# Stepwise swaps in a nanobody against an anti-sigma factor antagonist

The target was an anti-sigma factor antagonist from Streptomycetaceae.

Target sequence: MTTLPPPALRITVTRGARELTVDVAGDLDYDTVDHLVETVSEQLARHPEVRGVRLDFAELSWIDSVGLSALLMIHRRTRAVGGVLYLENRPALLERLLRQTGTLGHLTARPGRDEGATGANVT

Starting nanobody, numbered sequentially along the chain: QVQLQESGGGLVQAGGSLRLSCAASAANFRGSLTGWYRQAPGKERAAAAAAFGNIPVFAADSVKGRFTISRDNAKNTVYLQMNSLKPEDTAVYYCAALPGSRSLEIYWGQGTQVTVSS

Co-folded model of the target and the binder:
Amino acid sequence: MTTLPPPALRITVTRGARELTVDVAGDLDYDTVDHLVETVSEQLARHPEVRGVRLDFAELSWIDSVGLSALLMIHRRTRAVGGVLYLENRPALLERLLRQTGTLGHLTARPGRDEGATGANVT
Amino acid sequence: QVQLQESGGGLVQAGGSLRLSCAASAANFRGSLTGWYRQAPGKERAAAAAAFGNIPVFAADSVKGRFTISRDNAKNTVYLQMNSLKPEDTAVYYCAALPGSRSLEIYWGQGTQVTVSS
Repeated sequence: MTTLPPPALRITVTRGARELTVDVAGDLDYDTVDHLVETVSEQLARHPEVRGVRLDFAELSWIDSVGLSALLMIHRRTRAVGGVLYLENRPALLERLLRQTGTLGHLTARPGRDEGATGANVT
Repeated sequence: QVQLQESGGGLVQAGGSLRLSCAASAANFRGSLTGWYRQAPGKERAAAAAAFGNIPVFAADSVKGRFTISRDNAKNTVYLQMNSLKPEDTAVYYCAALPGSRSLEIYWGQGTQVTVSS
């Protein structure tokens, strides 16, 4: 009896009227980031009415710099269609990575806020 | 462990162009997030542009359309092409790298001065 191991990254997509919620469980690293980026990009392309993308990290186990690059890409693509990205339930590891790289303000900024003063600070 | 060496800074007139280079000493740099930060006089260091591999993933609003990040993986080198330079772009520019491992350590270069005269 052979069972397959669970995937290193598990993604669950839930859509509301103008909102996309994406549960991100497991490891977000070199081997798995394309799955997340392609999933979000496809949803944005298929559903131009989306105004918010919520990434829920409650079950995130690991993230590295490659994972951060995926979040930066998702942010760019969400902003390109007029949407706002939300990074919800960030575990300590993710919070530390975002603060150390100075990307937290950039990734959590909303249109019309002073993004430059907050998201560009490396301290 | 990665060591980064910036070059290509200097004095340029407004409207001009400059290309910064950042050479990495690590053997396998391919899976890294790399970026350029800048620190203007009296300000804190701020992210300007970043790429994963050959794919740009970030550009600050203040430099969008003017700065292009690129990468030569064979040479372990990241470039920042800066066009239509403005006096406000005057800063020390730092290369940064986060290797594509389970490490969260940021590696910084020593910086290169860019001065844009009006």

All structures and binding effects described here were predicted by computation, and none was measured.

## Step 1: L104N

The first swap replaced L104 in the nanobody's CDR3. Its contacts were unknown, because the starting design could not be placed reliably on the target.

Computed binding went up, and this variant became the working design. N104 lay against target W62, D64 and L97 and hydrogen-bonded to the backbone of target I63. An exposed backbone group needs a polar partner, so the amide probably supplied an anchor that leucine could not.

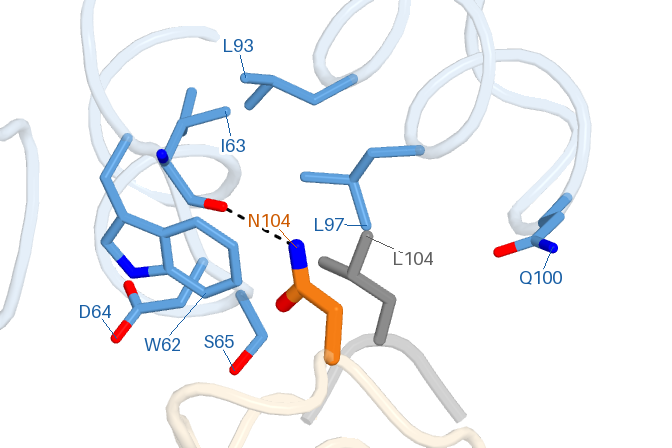
L104N near target W62, I63, D64 and L97, with the old side chain in gray, the new one in orange and target residues in blue. Here and below, any dashes link polar atoms that lie close in one sampled model; the description keeps to bonds found in a majority of the models.

## Step 2: V57T + F58D

In CDR2, V57 had rested on target L72, and F58 on target H106.

The pair was predicted to be harmful and was dropped. The variant had no dependable binding pose, so its contacts could not be read. Both swaps made nonpolar side chains polar, which plausibly weakened the hydrophobic packing around target L72.

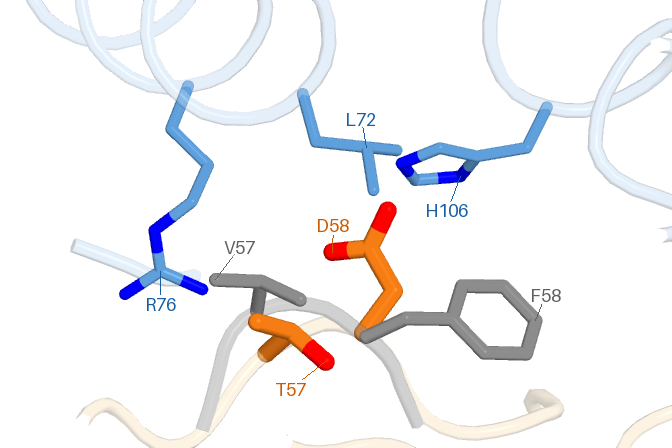
V57T + F58D laid onto the earlier design's pose, with target L72, R76 and H106.

## Step 3: F58L + G100P

F58 had packed against target H106, while G100 in CDR3 had made a backbone hydrogen bond to target S65.

The modelled interaction got much stronger, and both swaps joined the working design. L58 kept the contact with target H106, and P100 only grazed target D64, S65 and V66. The nanobody also shifted, bringing its R45 against target V122. Proline may have stiffened CDR3, and leucine may have fitted more easily than a rigid ring, but their contributions could not be separated.

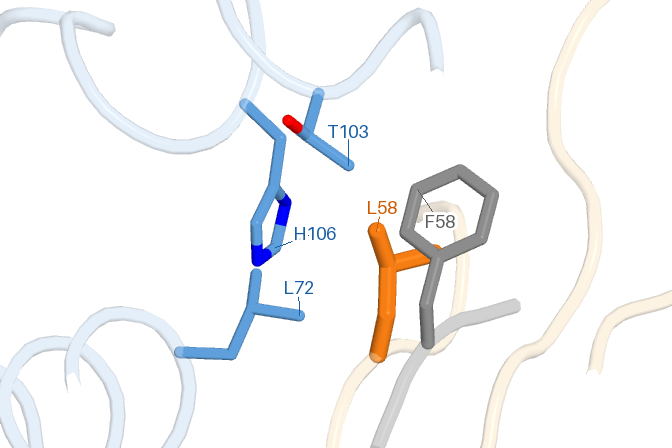
F58L beside target L72, T103 and H106.

## Step 4: L98A + P100L

CDR3's L98 had both packed on target S65 and hydrogen-bonded to it through the backbone. P100 had made only light contact with target D64, S65 and V66.

Computed binding fell sharply, so neither swap was kept. No reliable pose remained. Alanine removed nonpolar bulk and leucine lifted proline's restraint on the backbone, either of which could have unsettled the loop beside target S65.

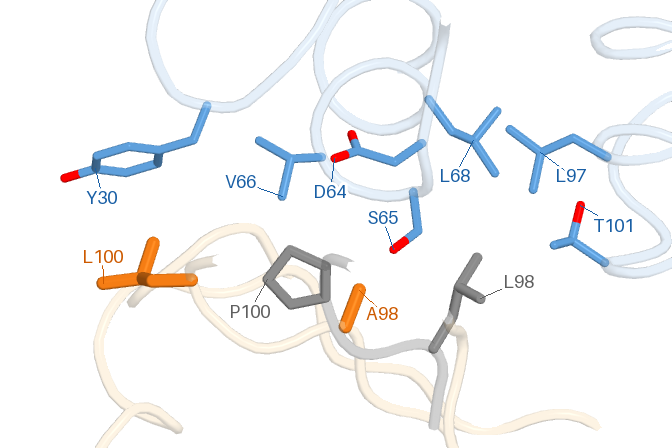
L98A + P100L near target D64, S65, V66 and T101.

## Step 5: L58Y + R102L

L58 had sat against target H106, and CDR3's R102 against target W62.

These swaps were predicted to be very harmful and were discarded. Y58 still reached target H106, but L102 barely met target W62. Arginine can lie along a tryptophan ring and attract it with its positive charge, which leucine cannot match. That loss, or the return of a ring at 58, may explain the drop.

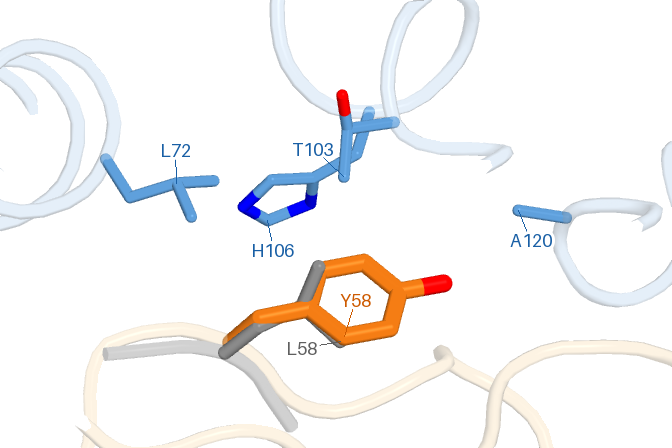
L58Y with target L72, T103 and H106.

## Step 6: L58F + N104Q

L58 had contacted target H106. N104 had packed on target W62 and L97 while bonding to the backbone of target I63.

The working design stayed as it was, because the modelled interaction got much weaker. F58 touched target L72 as well as H106. Q104 kept the hydrogen bond and target W62 but lost target L97, and the nanobody's R45 left target V122. Glutamine's extra carbon may have allowed the same bond only at the cost of a poorer fit, though the ring at 58 could also have been responsible.

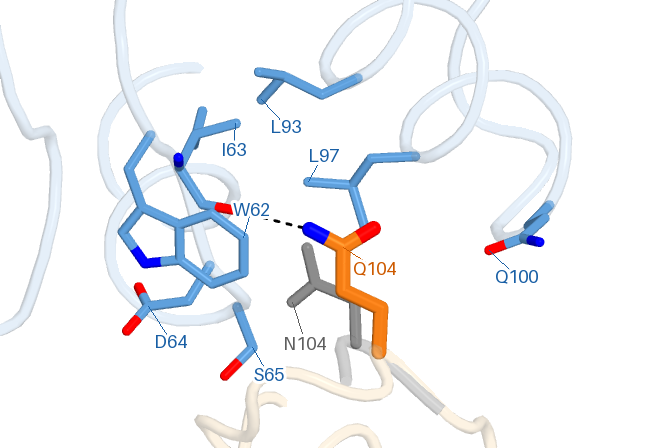
N104Q among target W62, I63, D64 and L97.

## Step 7: F52Y + I55T

Within CDR2, F52 had packed on target V66 and S69, and I55 had just brushed target M73.

This combination was predicted to be helpful and was carried forward. Y52 kept the same partners, while T55 settled more fully against target M73. The smaller threonine may have let the loop sit closer. Tyrosine preserved the ring and added a hydroxyl, which might suit a partly exposed position, although no new hydrogen bond appeared.

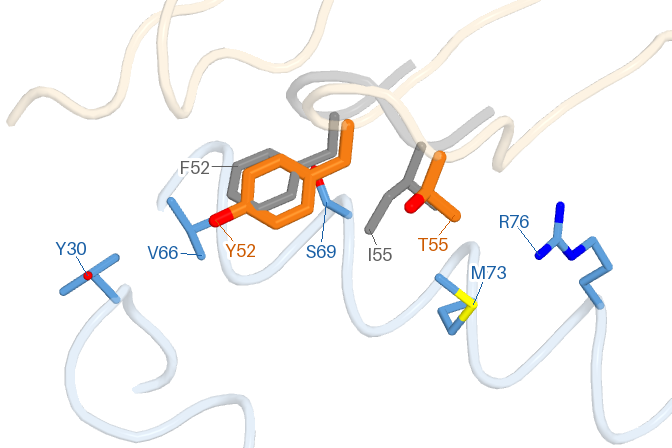
F52Y + I55T facing target V66, S69 and M73.

## Step 8: P100L + S101Y + N104M

In CDR3, P100 now rested on target V66, S101 lightly touched target W62 and D64, and N104 held its packing on target W62 and L97 and its bond to target I63.

Computed binding went down steeply, and all three swaps were set aside. L100 only skimmed target D64, S65 and V66, and Y101 found no steady partner. M104 packed on target L93 and L97 but lacked the bond to I63, and the nanobody's L98 lost its backbone bond to target S65. Added hydrophobic bulk apparently could not replace the hydrogen bonds that had positioned the loop.

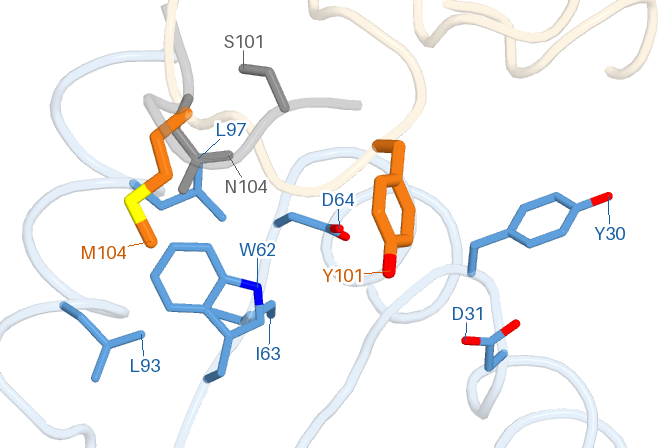
N104M and S101Y near target W62, I63, D64, L93 and L97.

## Step 9: P56V + E105P

CDR2's P56 had made a backbone hydrogen bond to target R76. CDR3's E105 had no lasting contact with the target.

The modelled interaction got stronger, and the working design took both swaps. V56 only grazed target M73 and R76, and P105 stayed off the target. The nanobody's L98 gained packing on target T101 while losing it on S65, and its L33 lost target L72. These contacts did not explain the gain well. Proline may have helped indirectly by shaping the loop next to N104.

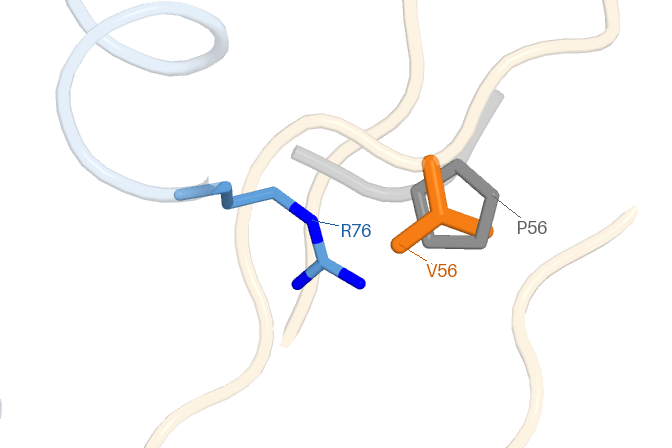
P56V next to target R76.

## Step 10: A59S + P99N

A59 in CDR2 had lightly touched target R76 and H106, and P99 in CDR3 had done the same with target S65.

A large fall in computed binding ruled the pair out. S59 and N99 kept those same light contacts. Elsewhere the changes even looked favorable: the nanobody's L33 and L98 regained packing on target L72 and S65, respectively, and its D61 was no longer near the like-charged target E115. The contacts therefore gave no explanation, though losing proline's rigidity was one possibility.

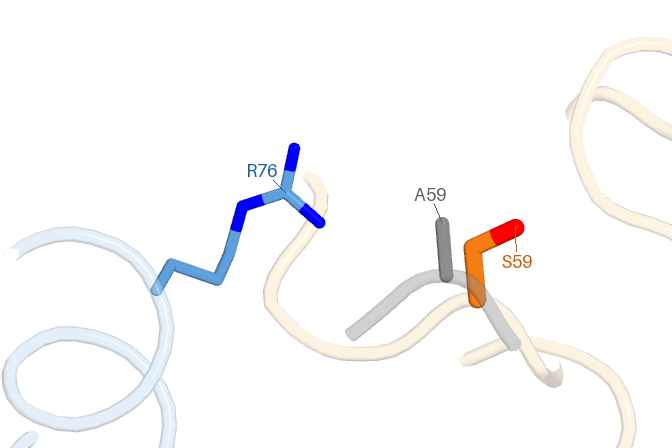
A59S next to target R76.

## Step 11: Y52F + L58F + I106F

Y52 had lain on target V66 and S69, L58 on target L72 and H106, and CDR3's I106 on target Q100 and T101.

The three phenylalanines were predicted to be strongly harmful together, and none was retained. F52 and F106 kept their partners, but F58 lost target L72, and the nanobody's L98 traded packing on target T101 for S65. Flat rings may have fitted less well than the aliphatic side chains at 58 and 106. This was the third losing variant to bring a ring back to 58, though always alongside other swaps.

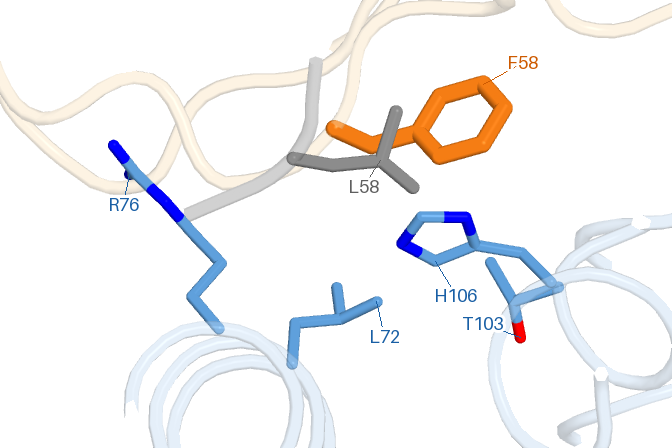
L58F near target L72, R76 and H106.

## Step 12: V57T + S101Y

V57 had packed on target L72, and S101 had made glancing contact with target W62 and D64.

Computed binding dropped a long way, leaving the working design unchanged. T57 still lay on target L72, while Y101 barely reached target W62. Threonine has nearly valine's shape, so any cost at 57 probably came from placing a hydroxyl against a nonpolar surface. As in step 8, tyrosine at 101 added bulk without finding a firm contact.

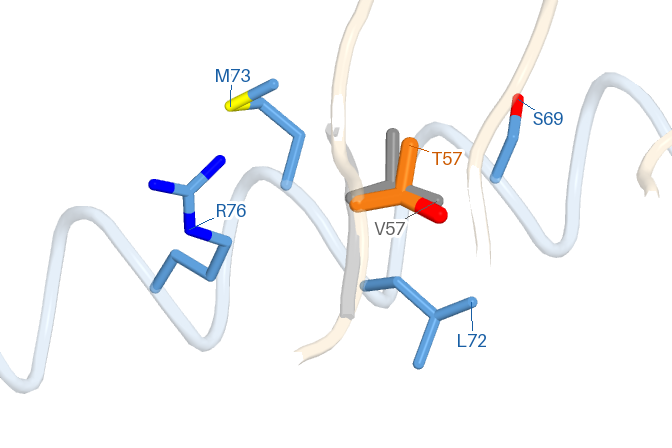
V57T facing target S69, L72 and M73.

## Step 13: V57I + I106V

V57 had rested on target L72, and I106 on target Q100 and T101.

This exchange made the modelled interaction much weaker and was not adopted. I57 spread across target S69, L72 and M73, whereas V106 kept target Q100 but lost T101. The extra carbon at 57 may have crowded the helix, or the missing one at 106 may have left a gap. Touching more residues did not guarantee a better fit.

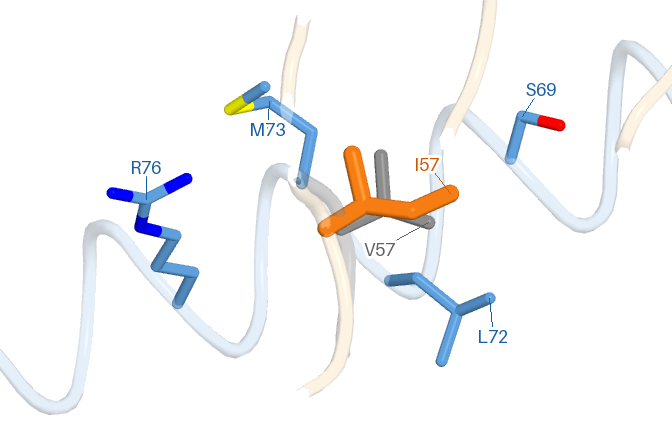
V57I against target S69, L72 and M73.

## Step 14: N28L + T34H + L58M

Neither N28 nor T34 in CDR1 had touched the target consistently. L58 had packed on target L72 and H106.

Computed binding rose, and all three swaps entered the working design. L28 and H34 made no steady contact either, M58 kept both of leucine's partners, and the nanobody's D61 was no longer close to target E115. Flexible methionine may have adapted better to its site, and less charge repulsion may have helped, although that same relief had not rescued step 10. Indirect effects from CDR1 were also possible.

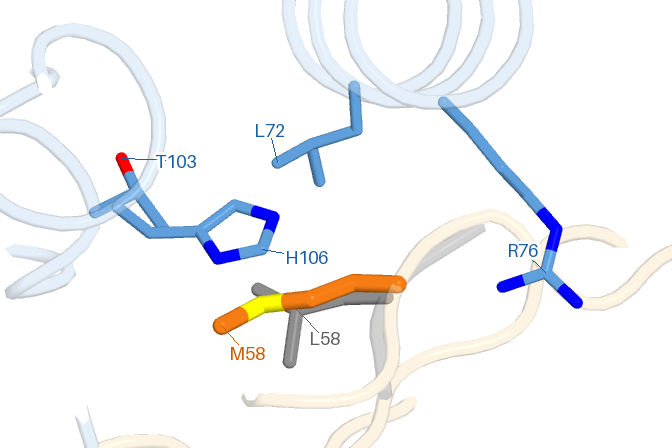
L58M with target L72, R76 and H106.

## Step 15: V57W + R102M

V57 now packed on target L72 and M73, while R102 only brushed target W62.

The prediction was that these swaps would be very harmful, and they were rejected. The variant could not be positioned with confidence. Tryptophan was probably too large for the site valine had filled, and methionine also removed the positive charge near target W62.

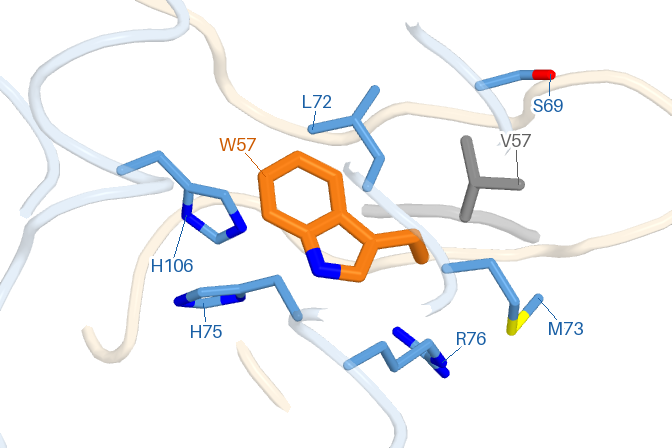
V57W laid onto the earlier design's pose, with target S69, L72, M73 and R76.

## The final design

The best design came from step 14. Relative to the start it carried N28L + T34H + F52Y + I55T + P56V + F58M + G100P + L104N + E105P. Its computed binding was far stronger, and its interface was modelled with confidence.

Final nanobody: QVQLQESGGGLVQAGGSLRLSCAASAALFRGSLHGWYRQAPGKERAAAAAAYGNTVVMAADSVKGRFTISRDNAKNTVYLQMNSLKPEDTAVYYCAALPPSRSNPIYWGQGTQVTVSS

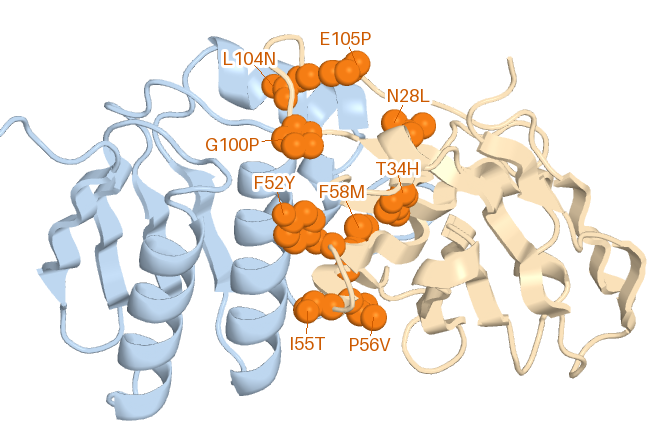
The final complex, with the target in pale blue, the nanobody in pale orange and side chains that differ from the start as orange spheres.

## What this target wants from a binder

The predictions favored a short polar anchor surrounded by well-fitted nonpolar packing. The clearest evidence was for asparagine at nanobody position 104, the only swap made alone, which bonded to the backbone of target I63 and packed on target W62 and L97. Nearby in CDR3, L98 and P99 made backbone hydrogen bonds to target S65, P100 rested on target V66, and I106 covered target Q100 and T101.

Along the target's helices, the favored binder residues were L33 on target L68 and S69, the ring of Y52 on target V66 and S69, a compact V57 on target L72 and M73, and a flexible M58 on target L72 and H106. The framework also took part: Y37 packed on target T101 and bonded to its backbone, A60 met target V122, and D61 formed a salt bridge with target R79.

The predictions disfavored binder variants with polar or larger residues at 57, rings or aspartate at 58, tyrosine at 101, longer side chains at 104, or replacements for L98, P99, P100, R102 or I106. Each of these came with other swaps, so they are cautions about likely causes and not isolated effects.